The target is a TilS substrate-binding domain-containing protein from Saccharomonospora, possibly just one domain of it, and the binder is a nanobody.

Target sequence: AARARDGADLLVGVLEPAQAPVRRRVLRRWLLDAGIGDLTDGHLRSVDALVGRWRGQGGVFLPGGVEAYRSRDKLALNFRQSTTGGG

Starting nanobody: QVQLQESGGGLVQAGGSLRLSCAVSGSFYSILAVDWYRQAPGKQRELVASLPRNTPTYYADSVKGRFTITRDNAKNTVYLQMNSLKPEDTAVYYCHAALSLTPNPHNYALYWGQGTQVTVSS

Backbone model:
Amino acid sequence: AARARDGADLLVGVLEPAQAPVRRRVLRRWLLDAGIGDLTDGHLRSVDALVGRWRGQGGVFLPGGVEAYRSRDKLALNFRQSTTGGG
Amino acid sequence: QVQLQESGGGLVQAGGSLRLSCAVSGSFYSILAVDWYRQAPGKQRELVASLPRNTPTYYADSVKGRFTITRDNAKNTVYLQMNSLKPEDTAVYYCHAALSLTPNPHNYALYWGQGTQVTVSS
Repeated sequence: AARARDGADLLVGVLEPAQAPVRRRVLRRWLLDAGIGDLTDGHLRSVDALVGRWRGQGGVFLPGGVEAYRSRDKLALNFRQSTTGGG
Repeated sequence: QVQLQESGGGLVQAGGSLRLSCAVSGSFYSILAVDWYRQAPGKQRELVASLPRNTPTYYADSVKGRFTITRDNAKNTVYLQMNSLKPEDTAVYYCHAALSLTPNPHNYALYWGQGTQVTVSS
């Protein structure tokens, strides 16, 4: 788990050779440490596709409006600031 | 500019139903995710349901089987159908959306609505 970390990001080169269940456990911990705890196995499989079924696709969106995406050899998270939509 | 407008809240007896609406308007390219949060007095805001574009729908355990989130793309509106309501569902419900402002969804922004009060009497 710590071996795959590069600061706030995950190293794809470390994750890719691991078995899918191992990757999903690492991804769950990574997301939890980032404060994203409302996730199902389906969400984890969607994020894991950026490693195990990578085809250059865009990022995936998680509950709370967080984007998980792949950039070069890393998985990263986008946390945007929210604004009040008036009405 | 972008606006999120919630509606459909009110007073309802326990066991009853309400449908909340979140209408998204203004200048945006696409809706990438819509969530419903709620906040009861003296409590932290909590995620109730989430409809992300390309990951599964999420429901908090406290509302599974009773609440359903859906989307009408023609109207840019997201709904929260709330059935079998309980007094503990009493809260202000907030719509929260991730909107792409360009064709590239990586360039998105997050918006909150103003909230709508739901009160469930025992």

All structures and binding outcomes here are computed, not measured. Residues are numbered sequentially along each chain, without an antibody numbering scheme.

The nanobody's CDR2 lies against the target's Gly42 to Ser46 helix and Gly59 to Pro63 stretch. CDR1 touches target Phe61 and Gly64, while CDR3 spans Phe61, Glu67 and Asn78 to Thr83. The framework meets target Asp38 and the C-terminal tail. Every change below is in the nanobody.

## Variant 1

If built, would p.Leu32Tyr, p.Tyr58Arg and p.Tyr108Glu beat the starting design?

Prediction: Probably not; the variant falls far short.

No reliable pose emerges. Binder Leu32 and Tyr108 rest on target Phe61, and Tyr58 hydrogen-bonds to target Asp38. Glutamate at 108 would replace a ring with a negative charge beside target Glu67, a plausible mismatch.

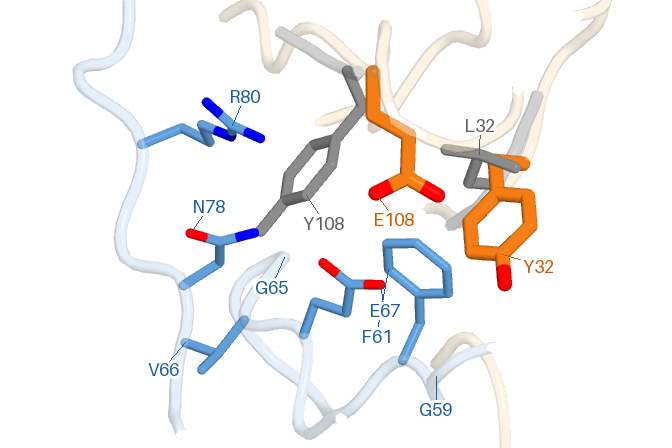
Changes p.Tyr108Glu and p.Leu32Tyr on the earlier pose near target Phe61 and Glu67, with old side chains gray, new ones orange and target residues blue. Dashes in these pictures mark polar contacts in a single prediction; the text goes by what most predictions agree on, which may be fewer bonds.

## Variant 2

Do p.Leu32Gly, p.Asn54Tyr and p.His106Arg enhance affinity over the start?

Prediction: No, it is greatly diminished.

The binder's placement becomes uncertain. Its Asn54 normally hydrogen-bonds to the target backbone at Gly59 and Phe61, and its His106 to target Glu67 and Asn78. Longer replacements may miss these partners, while glycine offers Phe61 no side chain.

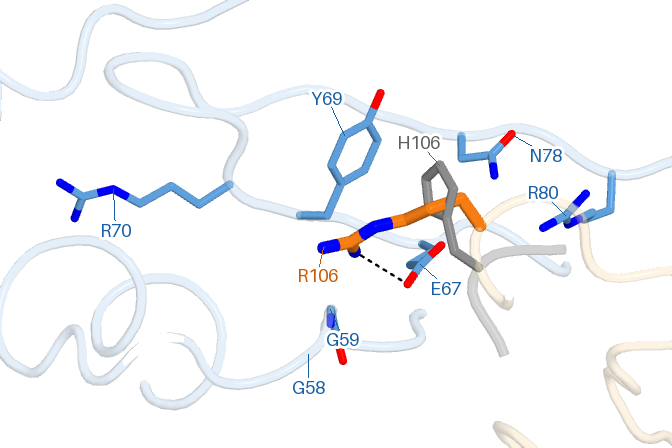
Change p.His106Arg near target Glu67, Tyr69 and Asn78.

## Variant 3

Would p.Leu32Gly, p.Asn54Ala and p.Tyr108Ser alter binding?

Prediction: Yes, it becomes much weaker.

All three shrink side chains that touch target Phe61, probably leaving its ring poorly covered. There is no dependable structure to check this against.

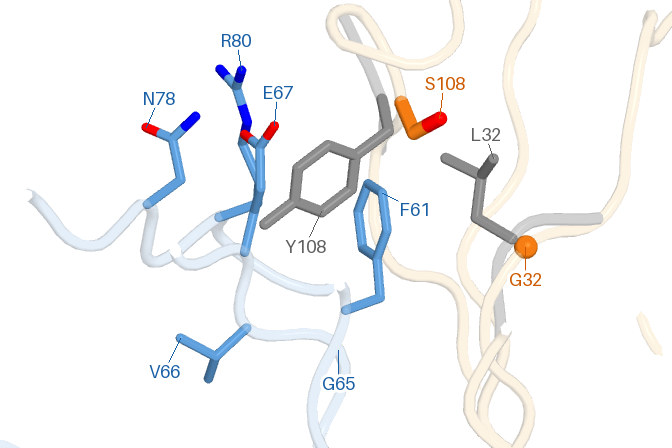
Changes p.Tyr108Ser and p.Leu32Gly on the earlier pose near target Phe61 and Glu67.

## Variant 4

With p.Pro56Met, p.Pro105Leu and p.Leu110Phe, is the starting binding retained, exceeded or reduced?

Prediction: It is sharply reduced.

Binder Pro56 sits against target Gly42 and His43, Pro105 against Phe61, and Leu110 against Gly65, Arg80 and Ser82. The variant finds no convincing pose, perhaps because removing prolines loosens both loops.

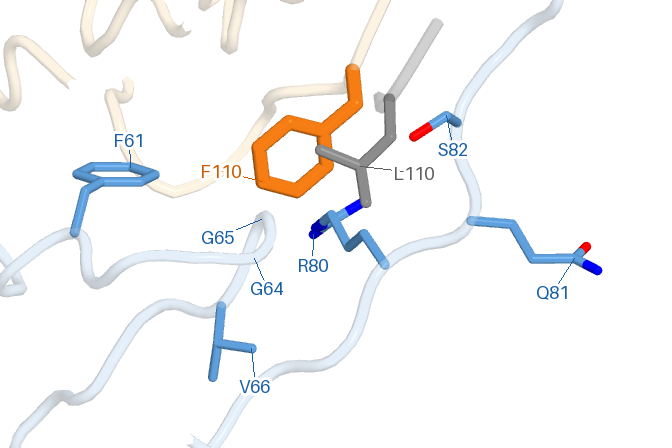
Change p.Leu110Phe near target Gly65, Arg80 and Ser82.

## Variant 5

How does a nanobody with p.Asp35Asn, p.Ala98Ile and p.Tyr111Thr bind relative to the start?

Prediction: Far more weakly.

Binder Asp35 hydrogen-bonds to the target's Gly64 backbone, while Ala98 and Tyr111 only graze target Gly65 and Thr83. Losing the charge or crowding the glycines might hurt, but the complex is too uncertain to tell.

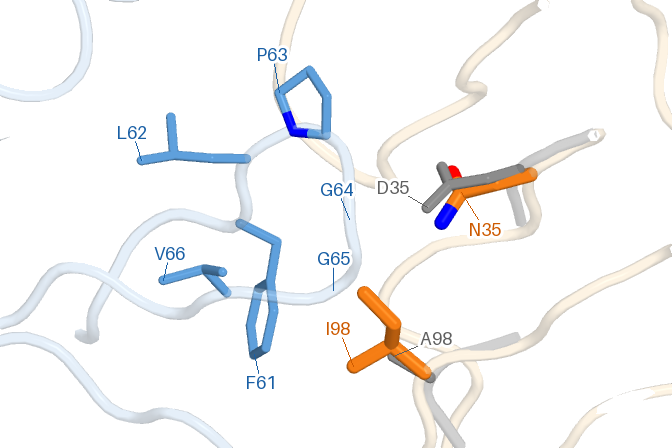
Changes p.Asp35Asn and p.Ala98Ile on the earlier pose near target Gly64 and Gly65.

## Variant 6

Would ordering p.Pro56Ala, p.Tyr108Arg and p.Tyr111Trp give you a better binder?

Prediction: No, a much worse one.

Binder Ala56 keeps the proline's contacts, and Trp111 reaches target Thr84 and Gly85. Arg108 still hydrogen-bonds to the target backbone but no longer packs against Phe61, Glu67 or Arg80, which suggests that polar bonds cannot replace the ring. Binder Tyr58 also leaves target Pro63.

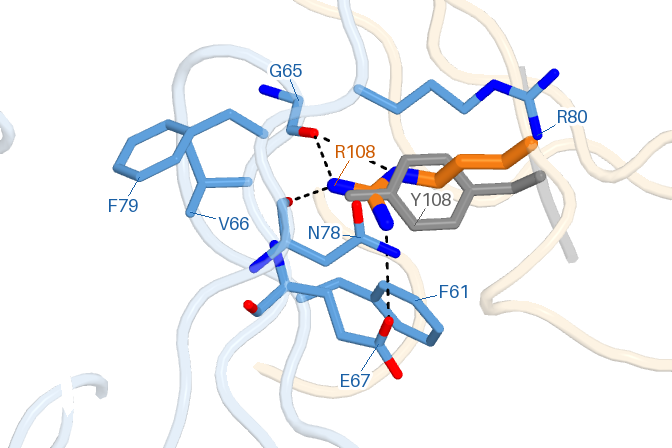
Change p.Tyr108Arg near target Phe61, Gly65 and Asn78.

## Variant 7

Would a design carrying p.Pro52Phe, p.Tyr108Pro and p.Leu110Asp outdo the start?

Prediction: Probably not, by a wide margin.

No trustworthy arrangement appears. Proline removes the aromatic ring at 108 and restricts a backbone that hydrogen-bonds to target Arg80. Phenylalanine may also be too large where binder Pro52 meets target Phe61.

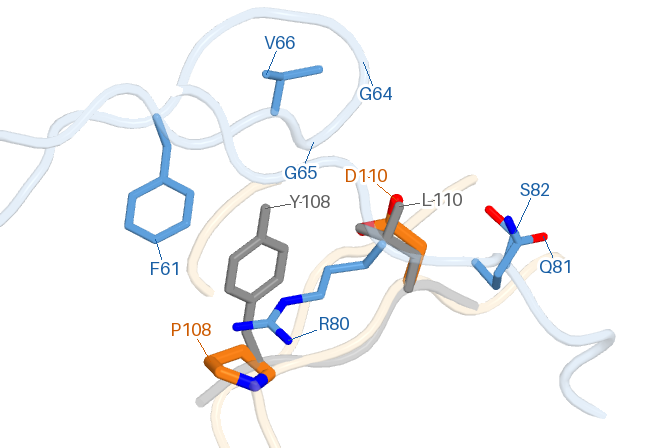
Changes p.Tyr108Pro and p.Leu110Asp on the earlier pose near target Phe61, Gly65 and Arg80.

## Variant 8

Do p.Leu32Asn, p.Tyr58Phe and p.Tyr108Phe raise affinity above the start?

Prediction: Yes, it is enhanced.

Binder Phe108 keeps its packing against target Phe61, Glu67, Asn78 and Arg80. Phe58 stays on target Asp38 and Pro63 and adds His43. Both lose the tyrosine's side-chain hydrogen bonds, so the rings seem to matter more than the hydroxyls. Binder Asn32 still touches target Phe61, now joined by Arg53. No single change can be credited, and all three carry forward as the best design so far.

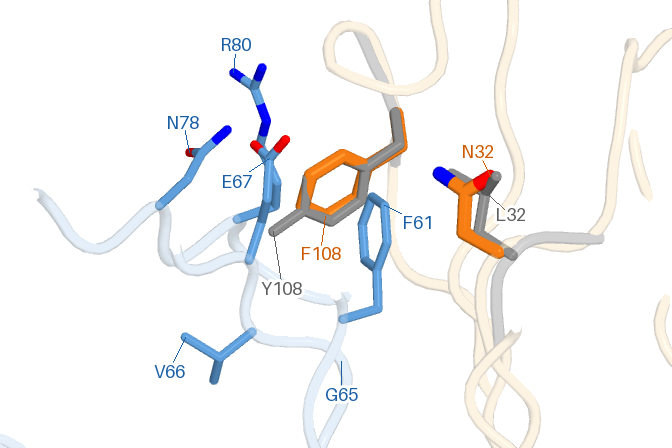
Changes p.Tyr108Phe and p.Leu32Asn near target Phe61, Glu67 and Arg80.

## Variant 9

Would p.Asp35Asn, p.Thr55Asp and p.Leu110Trp bind any differently from the best design so far?

Prediction: Yes, much more weakly.

Binder Thr55 nestles against target Ser46 and Val60 and hydrogen-bonds to the Phe61 backbone. Burying aspartate there could be costly, as could tryptophan's bulk beside target Gly65, though the pose is unresolved.

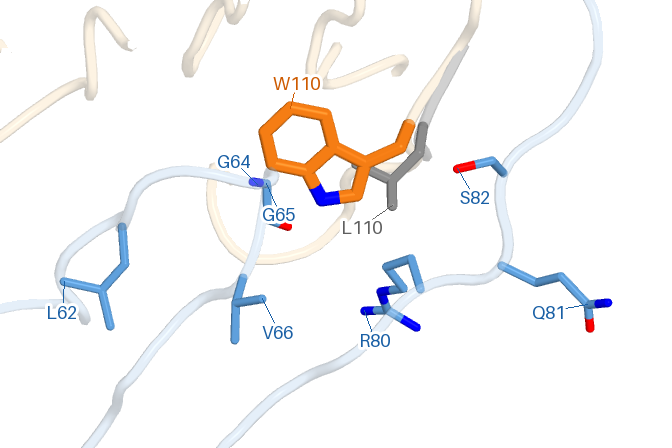
Change p.Leu110Trp on the earlier pose near target Gly65, Arg80 and Ser82.

## Variant 10

Do p.Ser50Asp, p.Pro56Ile and p.Phe58Leu match, exceed or trail the best design so far?

Prediction: They trail it badly.

Binder Ser50 and Phe58 both touch target Pro63, and Pro56 meets the helix. Adding charge and removing a ring may spoil this patch, but no firm pose shows how.

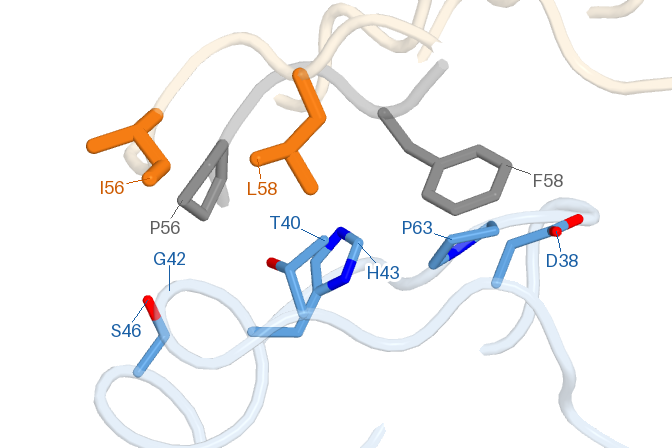
Changes p.Phe58Leu and p.Pro56Ile near target Asp38, His43 and Pro63.

## Variant 11

How do p.Asn32Ser, p.Asp35Glu and p.Phe58His compare with the best design so far?

Prediction: The variant binds far less tightly.

Its position on the target is unclear. Glutamate keeps the charge at 35 but may overshoot target Gly64, and histidine offers target Pro63 a smaller, more polar ring.

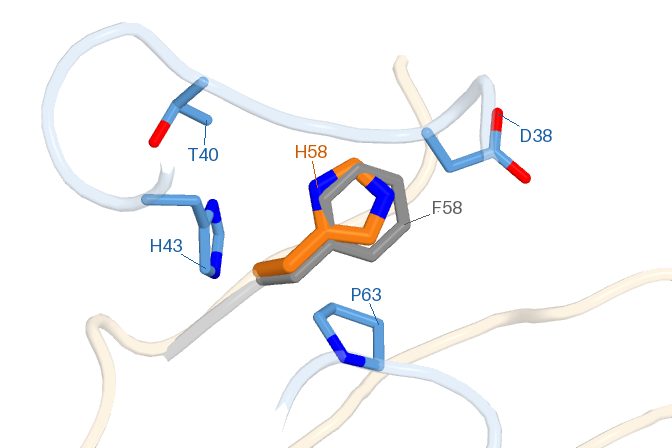
Change p.Phe58His on the earlier pose near target Asp38, His43 and Pro63.

## Variant 12

Would ordering p.Pro56Tyr, p.Phe58His and p.Phe108Trp improve on what you have?

Prediction: No, the binder is considerably worse.

All three replacements are aromatic, yet no credible complex forms. Tryptophan may outgrow the space between target Phe61 and Arg80, and tyrosine may crowd the target helix.

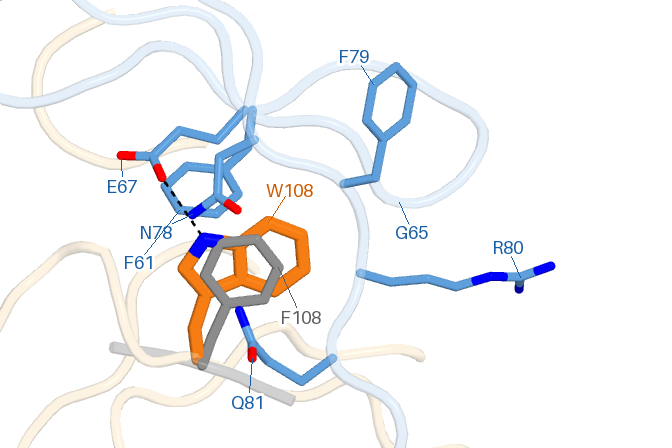
Change p.Phe108Trp near target Phe61, Glu67 and Arg80.

## Variant 13

If made, would p.Thr55Ile, p.His96Asp and p.Pro105Leu beat the best design so far?

Prediction: Probably not; they fall well short.

The nanobody shifts. Its Ile55 keeps target Val60 but loses Ser46 and the bond to Phe61. Asp96 drops the bond to target Ser82, and Leu105 only brushes Phe61. Binder Asp35 also releases target Gly64. New contacts, including binder Ser50 with target His43, apparently cannot compensate.

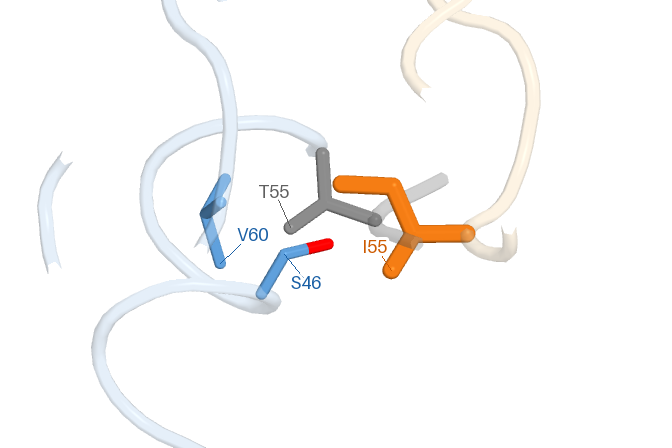
Change p.Thr55Ile near target Ser46 and Val60, with the old binder laid onto the new pose.

## Variant 14

Do p.Ala33Thr, p.Ala109Glu and p.Leu110Arg increase affinity over the best design so far?

Prediction: Yes, it increases.

Neither alanine made steady contact. Binder Thr33 now meets target Gly65, and Glu109 lightly touches the oppositely charged Arg80. Arg110 stays on target Gly65 but trades contacts with Arg80, Ser82 and Thr83 for a hydrogen bond to the Phe79 backbone. Binder Pro52, Asp35 and Ala98 gain packing along target Pro63 to Gly65, so a closer fit there may explain the result. The three changes carry forward together.

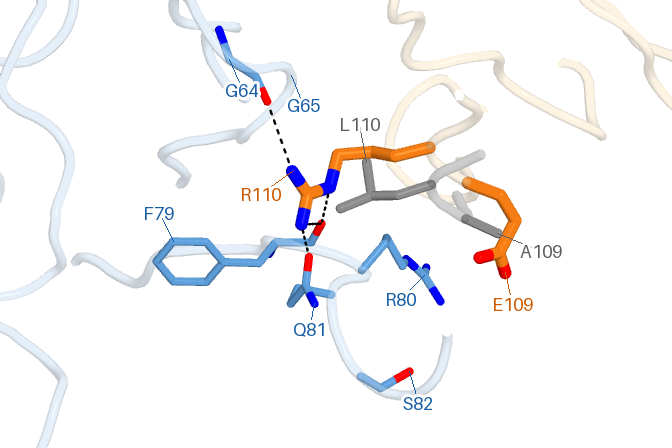
Changes p.Leu110Arg and p.Ala109Glu near target Gly65, Phe79 and Arg80.

## Variant 15

Would p.Thr55Ile, p.Phe58Tyr and p.Arg110Leu shift binding from the best design so far?

Prediction: Yes, it weakens greatly.

Two changes restore starting residues, while isoleucine removes the hydroxyl at 55, beside the target's Phe61 backbone. Without a settled pose, contacts cannot apportion the loss.

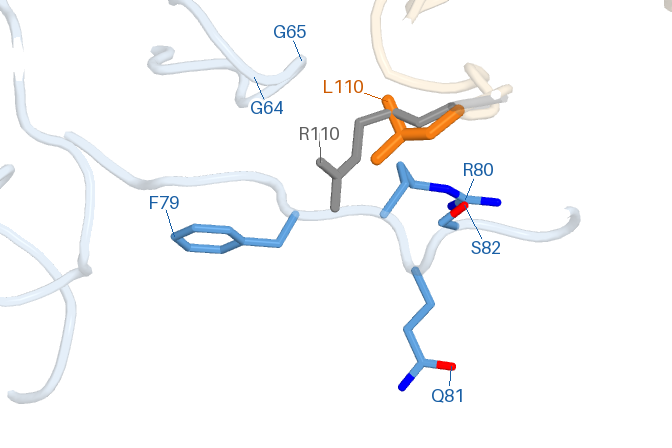
Change p.Arg110Leu near target Gly65, Phe79 and Arg80.

## Variant 16

Do p.Thr55Val, p.Phe58Tyr and p.Arg110Leu retain, exceed or fall below the binding of the best design so far?

Prediction: They fall far below it.

Valine mimics threonine's shape and keeps target Ser46 and Val60, but cannot make its hydrogen bond to Phe61. Binder Tyr58 loses target Pro63, and Leu110 returns toward the tail, giving up Phe79. Binder Thr33 and Asp35 lose their packing against the target glycines. The missing hydroxyl at 55 may matter, but so may either reversion.

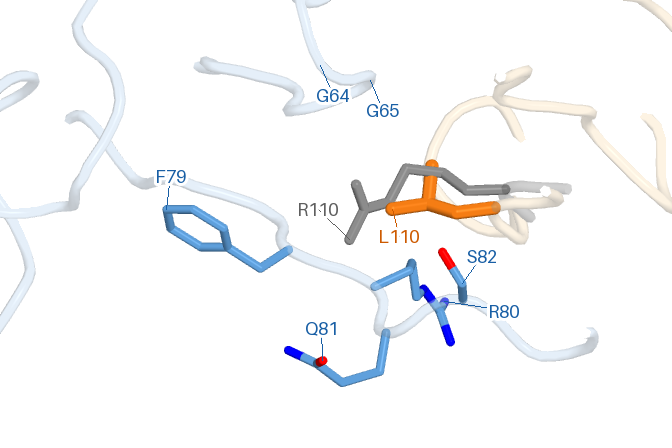
Change p.Arg110Leu near target Gly65, Arg80 and Ser82.

## Variant 17

How do p.Thr33Asn, p.Asp35Asn and p.Ala98Ser affect binding relative to the best design so far?

Prediction: It becomes much weaker.

All three positions face target Gly64 or Gly65. No clear pose remains, which hints that this turn is sensitive to modest differences in shape and polarity.

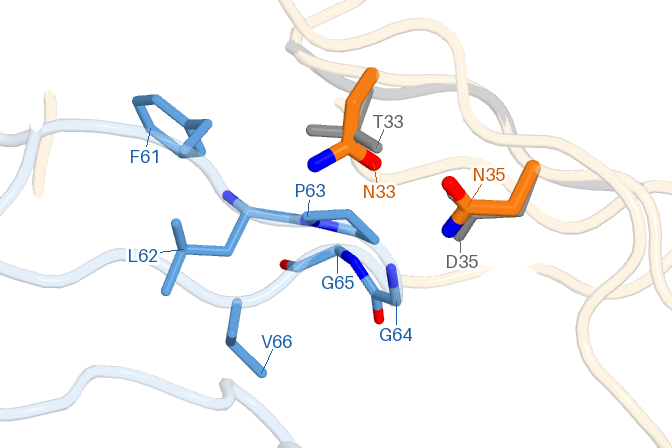
Changes p.Thr33Asn and p.Asp35Asn on the earlier pose near target Gly64 and Gly65.

## What the predictions favor

The best design overall is variant 14, predicted to bind far better than the start. It combines p.Leu32Asn, p.Ala33Thr, p.Tyr58Phe, p.Tyr108Phe, p.Ala109Glu and p.Leu110Arg.

Final nanobody: QVQLQESGGGLVQAGGSLRLSCAVSGSFYSINTVDWYRQAPGKQRELVASLPRNTPTFYADSVKGRFTITRDNAKNTVYLQMNSLKPEDTAVYYCHAALSLTPNPHNFERYWGQGTQVTVSS

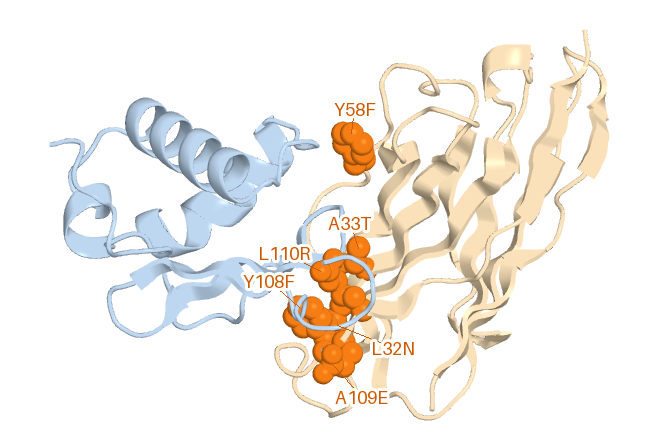
The final complex, with the target pale blue, the binder pale orange and side chains that differ from the start as orange spheres.

Because changes always came in groups, each positional preference is an inference. Target Phe61 is the hub, surrounded by binder Asn32, Pro52, Arg53, Pro105 and Phe108. The predictions favor phenylalanine at 108, and again at 58 against target His43 and Pro63.

They also favor compact polar residues, Asn54 and Thr55, bonding to the target backbone at Gly59 and Phe61, with Pro56 against the helix and His106 at target Glu67. The target's Gly64 and Gly65 suit a close fit from binder Thr33, Asp35 and Ala98, with Arg110 reaching the Phe79 backbone. Contact with the target's tail appears dispensable, since the final design does without it.

The predictions argue against nonaromatic or oversized residues at 58 and 108, extra bulk beside the glycines, and replacing Asp35, Thr55 or the interface prolines.